Engineer: The target is gamma-hexachlorocyclohexane dehydrochlorinase from Actinomycetes.

Target sequence: MTDSTELSRRIDELDSRAAILELGARYCLGIDRRDPSVFLSIWHEEAEYVVGRKNGRFKGLAELASALDFVANSYVSTHHWTTNHIIEFDSPDLARTVSDSFAICVTAEGSPCLVAATYDDECKRRDGQWKLHERVVSRWFISEPMDLALITPPPVRAQGH

Starting minibinder: SKFFGNIPLDEAGADLLERLIDKDEISVADAHAVIQALREHAPPSLAARADALLKKLARFYGV

In silico complex, binder last:
Amino acid sequence: MTDSTELSRRIDELDSRAAILELGARYCLGIDRRDPSVFLSIWHEEAEYVVGRKNGRFKGLAELASALDFVANSYVSTHHWTTNHIIEFDSPDLARTVSDSFAICVTAEGSPCLVAATYDDECKRRDGQWKLHERVVSRWFISEPMDLALITPPPVRAQGH
Amino acid sequence: SKFFGNIPLDEAGADLLERLIDKDEISVADAHAVIQALREHAPPSLAARADALLKKLARFYGV
């Protein structure tokens, strides 16, 4: 028998999966549009973002904002895709995820590079909102600059809606 | 000369920063802040050096 308590639990899990997937989409949008309001909205206040070597750690919203500035200074444009999400709930308010990313990153010289990575995330729900508590980025490769013509101009705004 | 933290904003400071990046002895946030300070406050002759340091940093920590 499926009672209203079981239906509510199943709906809550489906809603949580959808919310967690959207965190990945907002990560891409926030970075690629240079939009700090979108980018910072996906992190808990004490969250950690870890990229590359041991000293590639950004902890808390102020350092996370500086991570966005760092990306914007490093590449004139970026375009991320994130896929292959696997979501495992440790509790109704705690999830771990694994996903992949692929990005086109354009250097100051105007040459695109491909970047591939895997994301290992911890997500927590607080006050009804799912956010990232930790993202560990494990880069697989960065390509040599490619000889490709860019048809669509890169995003130009640092601030979004 | 001017400083950002313990790093002078001149050629010697750029050399020190490069060694710290290479040895993984400085956080990405601090290294980036020093690079920006080099761009803003060091002599214009260091602008290309600051750009090269940013490219090096991005290879370790970009995206």
């Amino acid at each position: 028998m499926t009672d209203s308590t079981e239906l509510s639990r199943r709906i809550d899990e489906l809603d949580s999966r959808a919310a967690i997937l959207e965190l990945g989409a907002r990560y891409c949008l926030g970075i690629d549009r240079r939009d700090p309001s979108v980018f910072l909205s996906i992190w808990h206040e004490e969250a950690e973002y870890v990229v590359g070597r041991k000293n590639g750690r950004f902890k808390g919203l102020a350092e996370l904002a500086s991570a966005l500035d760092f990306v914007a200074n490093s590449y004139v444009s970026t375009h991320h895709w994130t896929t292959n999400h696997i979501i495992e709930f440790d509790s109704p308010d705690l999830a771990r995820t694994v996903s992949d990313s692929f990005a086109i990153c354009v250097t100051a010289e105007g040459s695109p590079c491909l970047v591939a990575a895997t994301y290992d995330d911890e997500c927590k729900r607080r006050d009804g909102q799912w956010k990232l508590h930790e993202r560990v980025v494990s880069r697989w490769f960065i390509s040599e600059p490619m000889d490709l013509a860019l048809i669509t101009p890169p995003p130009v705004r640092a601030q979004g809606h | 000369s001017k400083f950002f933290g313990n790093i002078p904003l001149d050629e010697a400071g750029a050399d020190l920063l490069e060694r710290l990046i290479d040895k993984d002895e400085i956080s990405v946030a601090d290294a980036h802040a020093v690079i920006q300070a080099l761009r803003e406050h060091a002599p214009p002759s260091l602008a290309a050096r600051a750009d090269a340091l940013l490219k090096k940093l991005a290879r370790f920590y970009g995206v």

Analyst: All structures and binding effects here are computed, not measured.

Engineer: What do the binder mutations I7V, S27T, H32N and A37E do?

Analyst: His32 lies against target Asp69 and Phe70 and hydrogen-bonds to Asn73. Ser27 grazes target Asn55, while Ile7 and Ala37 make no lasting contact. The mutant is predicted to destabilize the complex. Asn32 keeps only target Phe70, so losing the ring is a plausible cause, though not an isolated one.

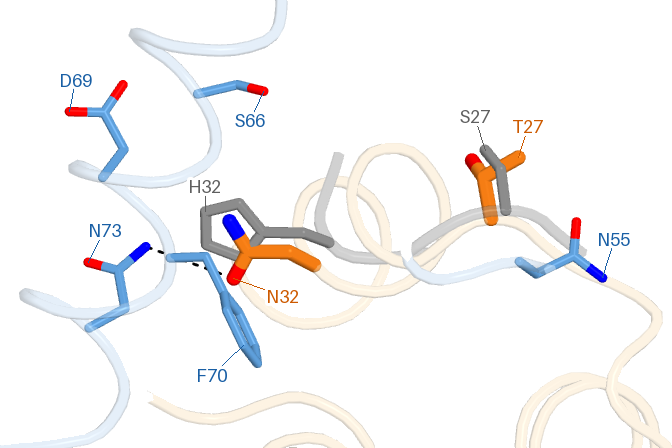
H32N and S27T near target Asn55, Asp69, Phe70 and Asn73, with old side chains gray, new ones orange and target residues blue. Dashes in these pictures mark polar contacts in a single prediction; the text counts only contacts that most of the models share.

Engineer: What about V28L?

Analyst: Val28, in helix 2, shares a backbone hydrogen bond with target Asn55 and nestles against Gly56, Phe58 and Phe70. Leucine is predicted to destabilize the complex. It keeps all those partners, so the contacts don't explain why.

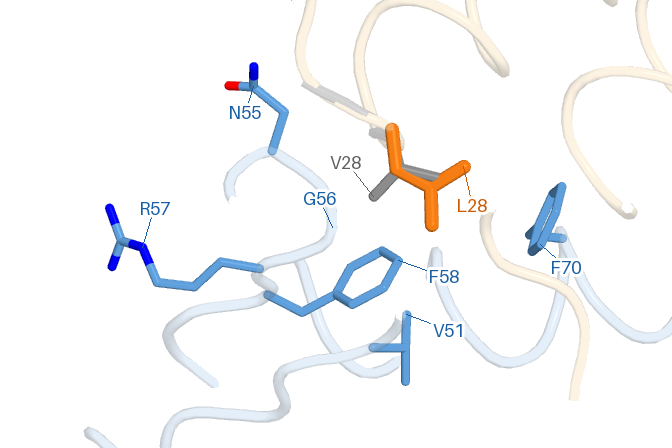
V28L beside target Asn55, Phe58 and Phe70.

Engineer: And F60W, in helix 3?

Analyst: Phe60 rests on target Arg53, and its backbone bonds to Arg139. Predicted stability is essentially unchanged, so the parent sequence stays. Tryptophan makes the same contacts, its larger ring apparently adding little.

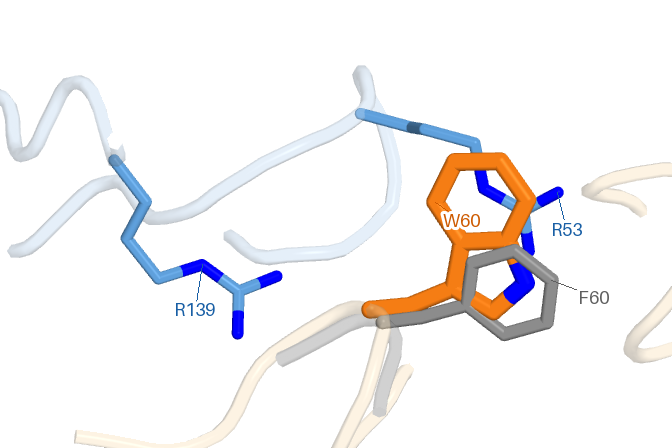
F60W with target Arg53 and Arg139.

Engineer: How about D24S, V28Y, R39Y and L57M?

Analyst: Loop residue Asp24 forms a salt bridge with target Arg53 and hydrogen-bonds to Asn55. Val28 and Leu57 both meet target Phe70, and Arg39 has no regular partner. Strong destabilization is predicted, and the binder cannot be placed reliably. Tyrosine may be too bulky for valine's niche.

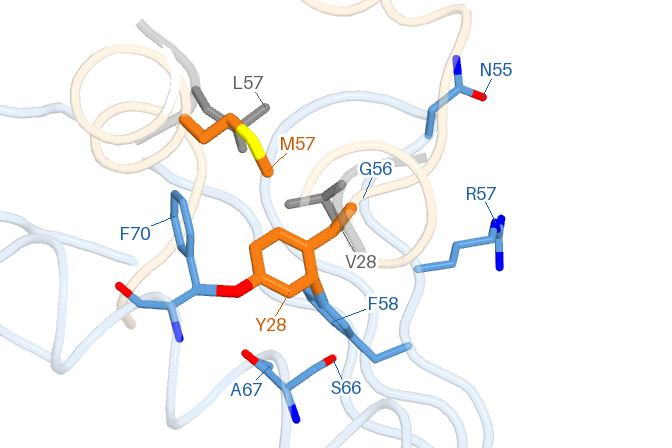
V28Y and L57M near target Phe58 and Phe70.

Engineer: What does A29L do?

Analyst: Ala29, in helix 2, only brushes target Phe58 and Ser66. This mutation is predicted to stabilize the complex and joins the parent sequence. Leucine reaches target Phe58 and Glu63, probably burying nonpolar surface that alanine leaves exposed.

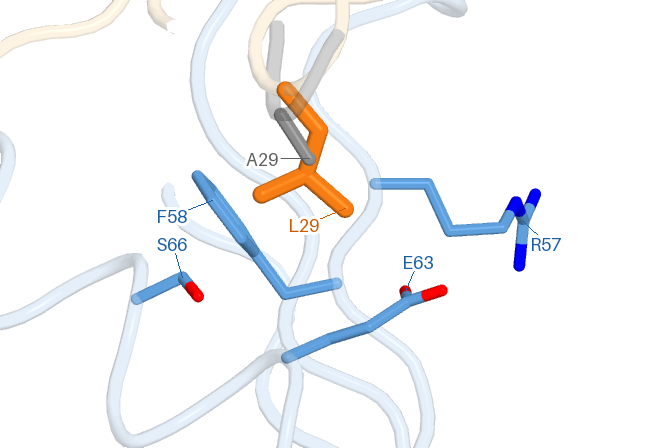
A29L beside target Phe58, Glu63 and Ser66.

Engineer: And D24L, V28P and R39Q?

Analyst: Asp24 and Val28 both hydrogen-bond to target Asn55, while Arg39 is unengaged. The trio is predicted to destabilize the complex severely, leaving no trustworthy arrangement. Proline lacks a backbone amide hydrogen and leucine lacks a carboxylate, so either could undo bonding there.

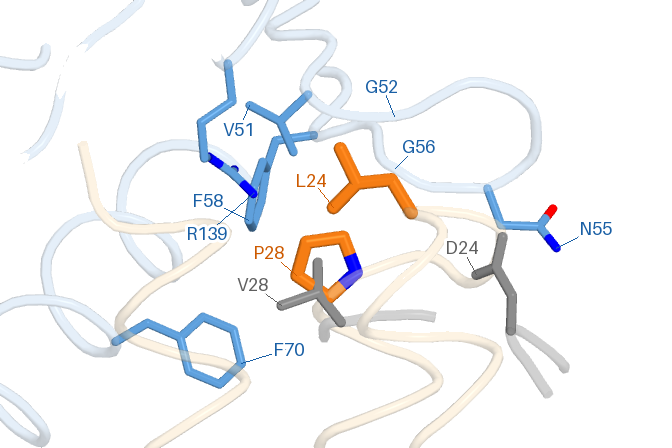
V28P and D24L near target Asn55, Phe58 and Phe70.

Engineer: What about R39L alone?

Analyst: Arg39 sits in helix 2 without a persistent target contact. The prediction is about neutral, and the mutation is not kept. Leucine finds no partner either, suggesting this position contributes little.

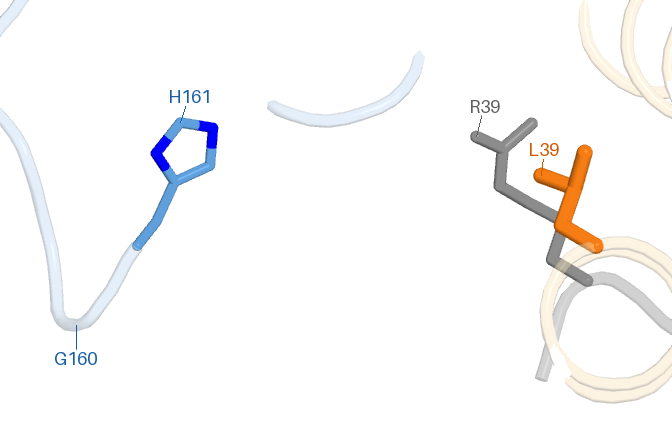
R39L with target Gly160 and His161.

Engineer: How do S27H, L29R and R39S fare?

Analyst: Ser27 skims target Asn55, Leu29 covers target Phe58 and Glu63, and Arg39 is free. Together they are predicted to destabilize the complex. His27 gains hydrogen bonds to the target backbone at Asn55 and Arg57, and Arg29 pairs with target Glu63 but leaves Phe58. The polar gains may not repay the lost hydrophobic packing.

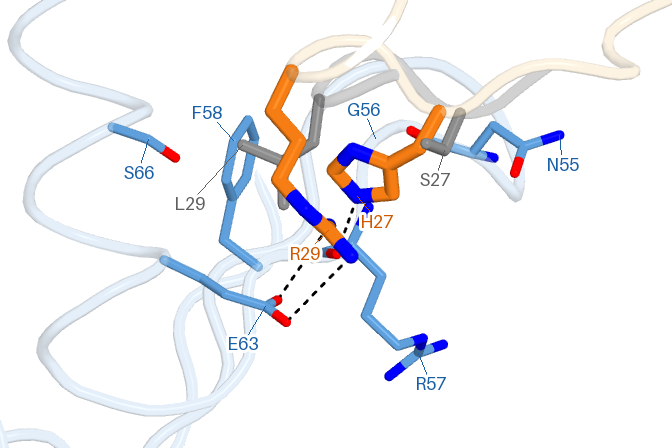
L29R and S27H near target Asn55, Arg57, Phe58 and Glu63.

Engineer: And A58H?

Analyst: Ala58, in helix 3, sits against target Tyr75. Histidine is predicted to destabilize the complex greatly. It contacts target Ser74 and Arg139, but binder Leu54 loses target Phe70, Asn73 and Ser74, as though the ring wedges the helix away.

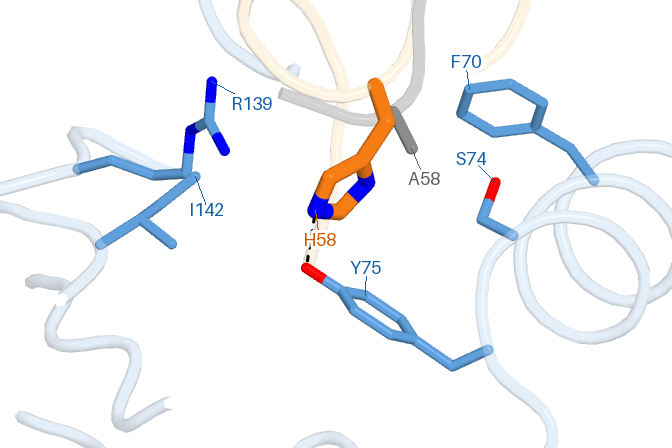
A58H among target Phe70, Ser74, Tyr75 and Arg139.

Engineer: What about D24Y, R39N and V63R?

Analyst: Asp24 holds target Arg53 and Asn55, Arg39 has no partner, and terminal Val63 touches target Val71 and His80. The model predicts heavy destabilization, with no dependable placement. Removing the carboxylate or putting charge in a largely nonpolar site could be responsible.

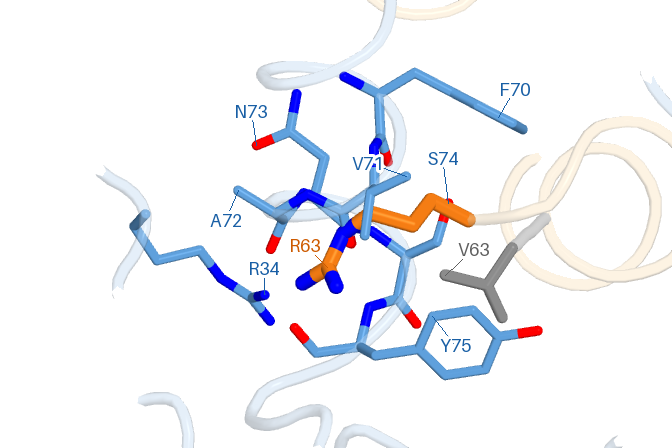
V63R, overlaid on the parent's pose, near target Val71 and Tyr75.

Engineer: And E25L, L57F, F60I and V63I?

Analyst: Glu25 brushes target Asn55, and Leu57 meets target Phe70. Phe60 contacts target Arg53 and Arg139, and Val63 meets target Val71 and His80. This set is predicted to destabilize the complex sharply. Ile63 shifts toward target Phe58 and Phe70, while the other three keep their partners. Binder Asp24 and Tyr61 each lose a contact with target Asn55, so the reshaped side chains may disturb their neighbors.

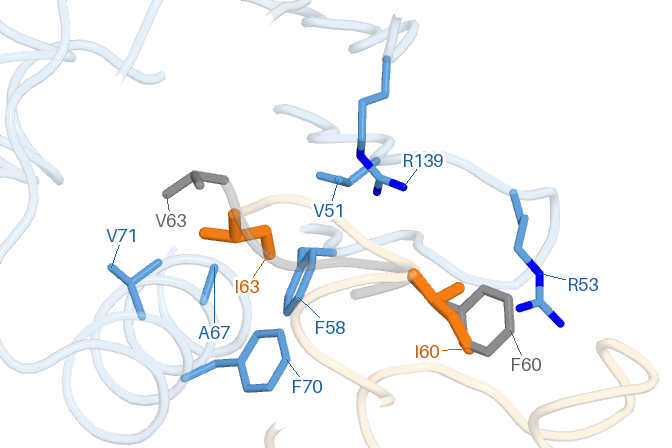
V63I and F60I near target Arg53, Phe58, Phe70 and Val71.

Engineer: What do S27T, H32Y and R59H do?

Analyst: Ser27 grazes target Asn55, His32 meets target Phe70 and Asn73, and Arg59 contacts target Arg139 and Ile142. The mutant is predicted to stabilize the complex and becomes the parent sequence. Tyr32 spreads across target Asp69, Phe70 and Asn73, hydrogen-bonding to Asp69 and Asn73. That is the likeliest source, since Thr27 adds no contact and His59 gives up target Ile142.

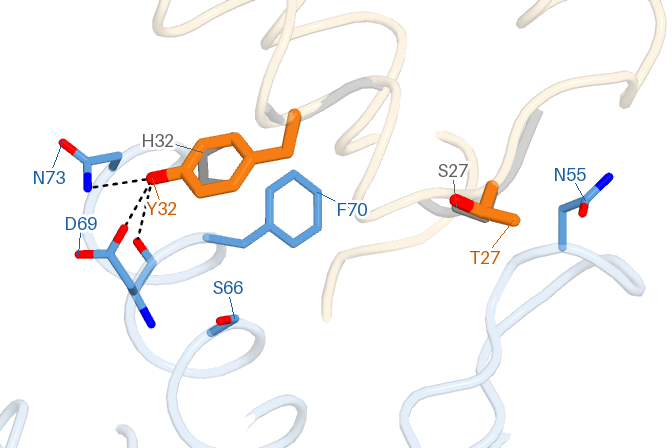
H32Y and S27T near target Asn55, Asp69, Phe70 and Asn73.

Engineer: How about I21A?

Analyst: Ile21, in helix 1, bonds to target Arg53 through its backbone. Alanine is predicted to destabilize the complex markedly. The bond survives, but binder Val63 loses target Tyr75, His80 and Cys105. Perhaps isoleucine supports the binder's own fold.

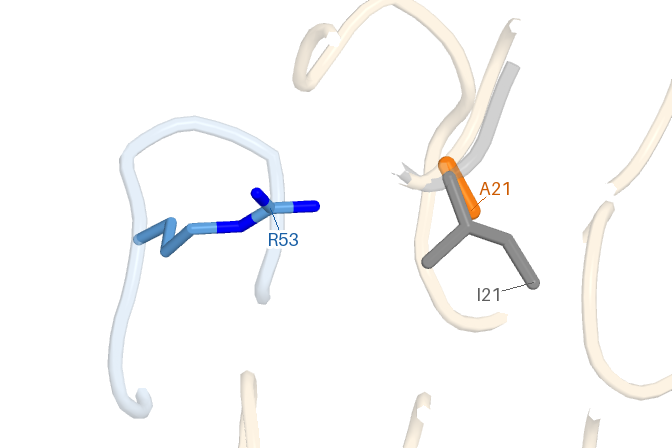
I21A beside target Arg53.

Engineer: And I21L, V28N, L54V and F60P?

Analyst: Ile21 and Phe60 contact target Arg53, while Val28 and Leu54 both lie against target Phe70. A large destabilization is predicted, and the binding geometry is uncertain. Proline could distort helix 3, and asparagine brings polarity into an aromatic patch.

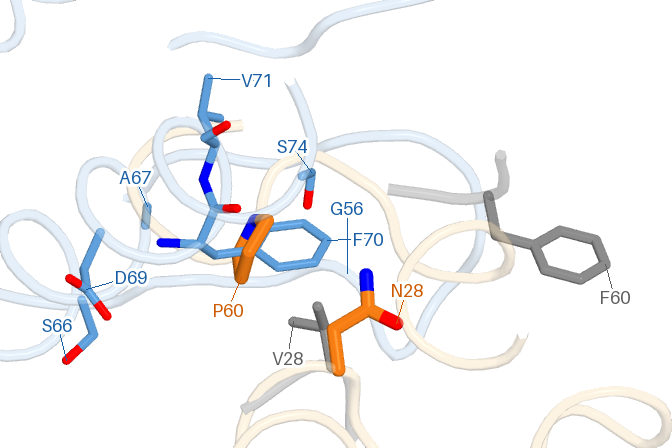
V28N and F60P, overlaid on the parent's pose, near target Gly56 and Phe70.

Engineer: What about A58T, Y61E and G62Q?

Analyst: Tyr61 hydrogen-bonds to target Arg53 and covers Asn55, Gly56 and Phe70. Ala58 and Gly62 lightly touch the area around target Tyr75. These mutations are predicted to destabilize the complex substantially. Glu61 forms a salt bridge with target Arg53 but abandons Phe70. Thr58 and Gln62 meet target Tyr75, which binder Val63 loses. Crowding and the missing ring may both matter.

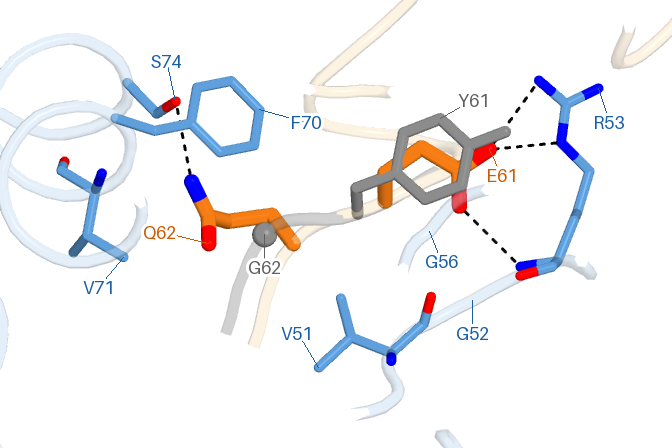
Y61E and G62Q near target Arg53, Gly56 and Phe70.

Engineer: And A50T, H59R, F60K and G62S?

Analyst: Ala50 has no lasting contact. His59 and Phe60 make backbone bonds to target Arg139, Phe60 also rests on target Arg53, and Gly62 skims target Phe70. The combination is predicted to stabilize the complex and is carried forward. The restored Arg59 bonds to the target backbone at Ile142 and Ser143 and forms a salt bridge with Glu144, while Ser62 settles against target Phe70. These gains seem to outweigh binder positions 21, 24 and 60 releasing target Arg53, though no single mutation can be credited.

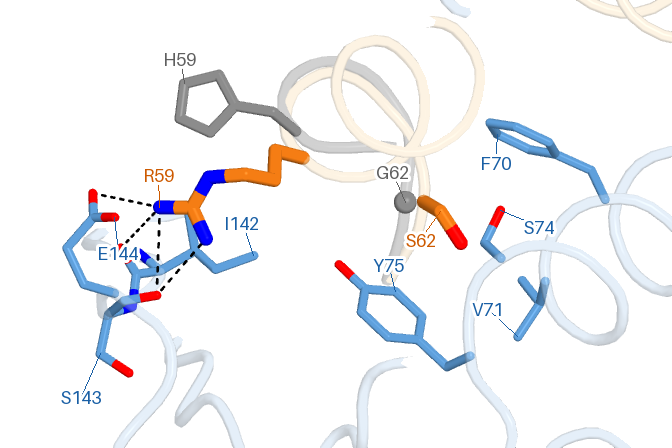
H59R and G62S near target Phe70, Ile142, Ser143 and Glu144.

Engineer: Which design is best overall?

Analyst: That last mutant, predicted to form a far more stable complex than the starting binder. It carries S27T, A29L, H32Y, A50T, F60K and G62S.

Final sequence: SKFFGNIPLDEAGADLLERLIDKDEITVLDAYAVIQALREHAPPSLAARTDALLKKLARKYSV

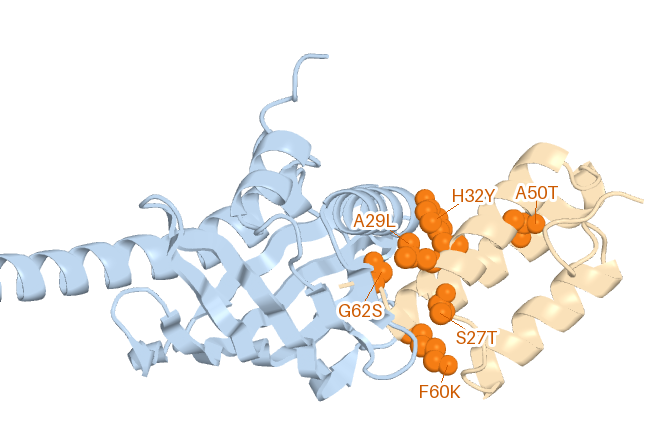
The final complex, with the target pale blue, the binder pale orange and side chains differing from the start as orange spheres.

Engineer: What does this target want from a binder?

Analyst: The predictions favor hydrophobic cover over target Phe58 and Phe70, supplied by binder Val28, Leu29, Leu54, Leu57 and Tyr61, with Val63 tucked beside target Tyr75 and His80. Position 32 suits an aromatic that can also hydrogen-bond. Around that core, they favor binder Asp24 bonding to target Asn55, and positive charges at binder positions 55 and 59 facing target Glu109 and Glu144.

They disfavor enlarging binder Val28 or Ala58 and trimming Ile21. Replacing Asp24 or putting charge at 29, 61 or 63 also looks unfavorable, although that evidence comes only from combined mutations.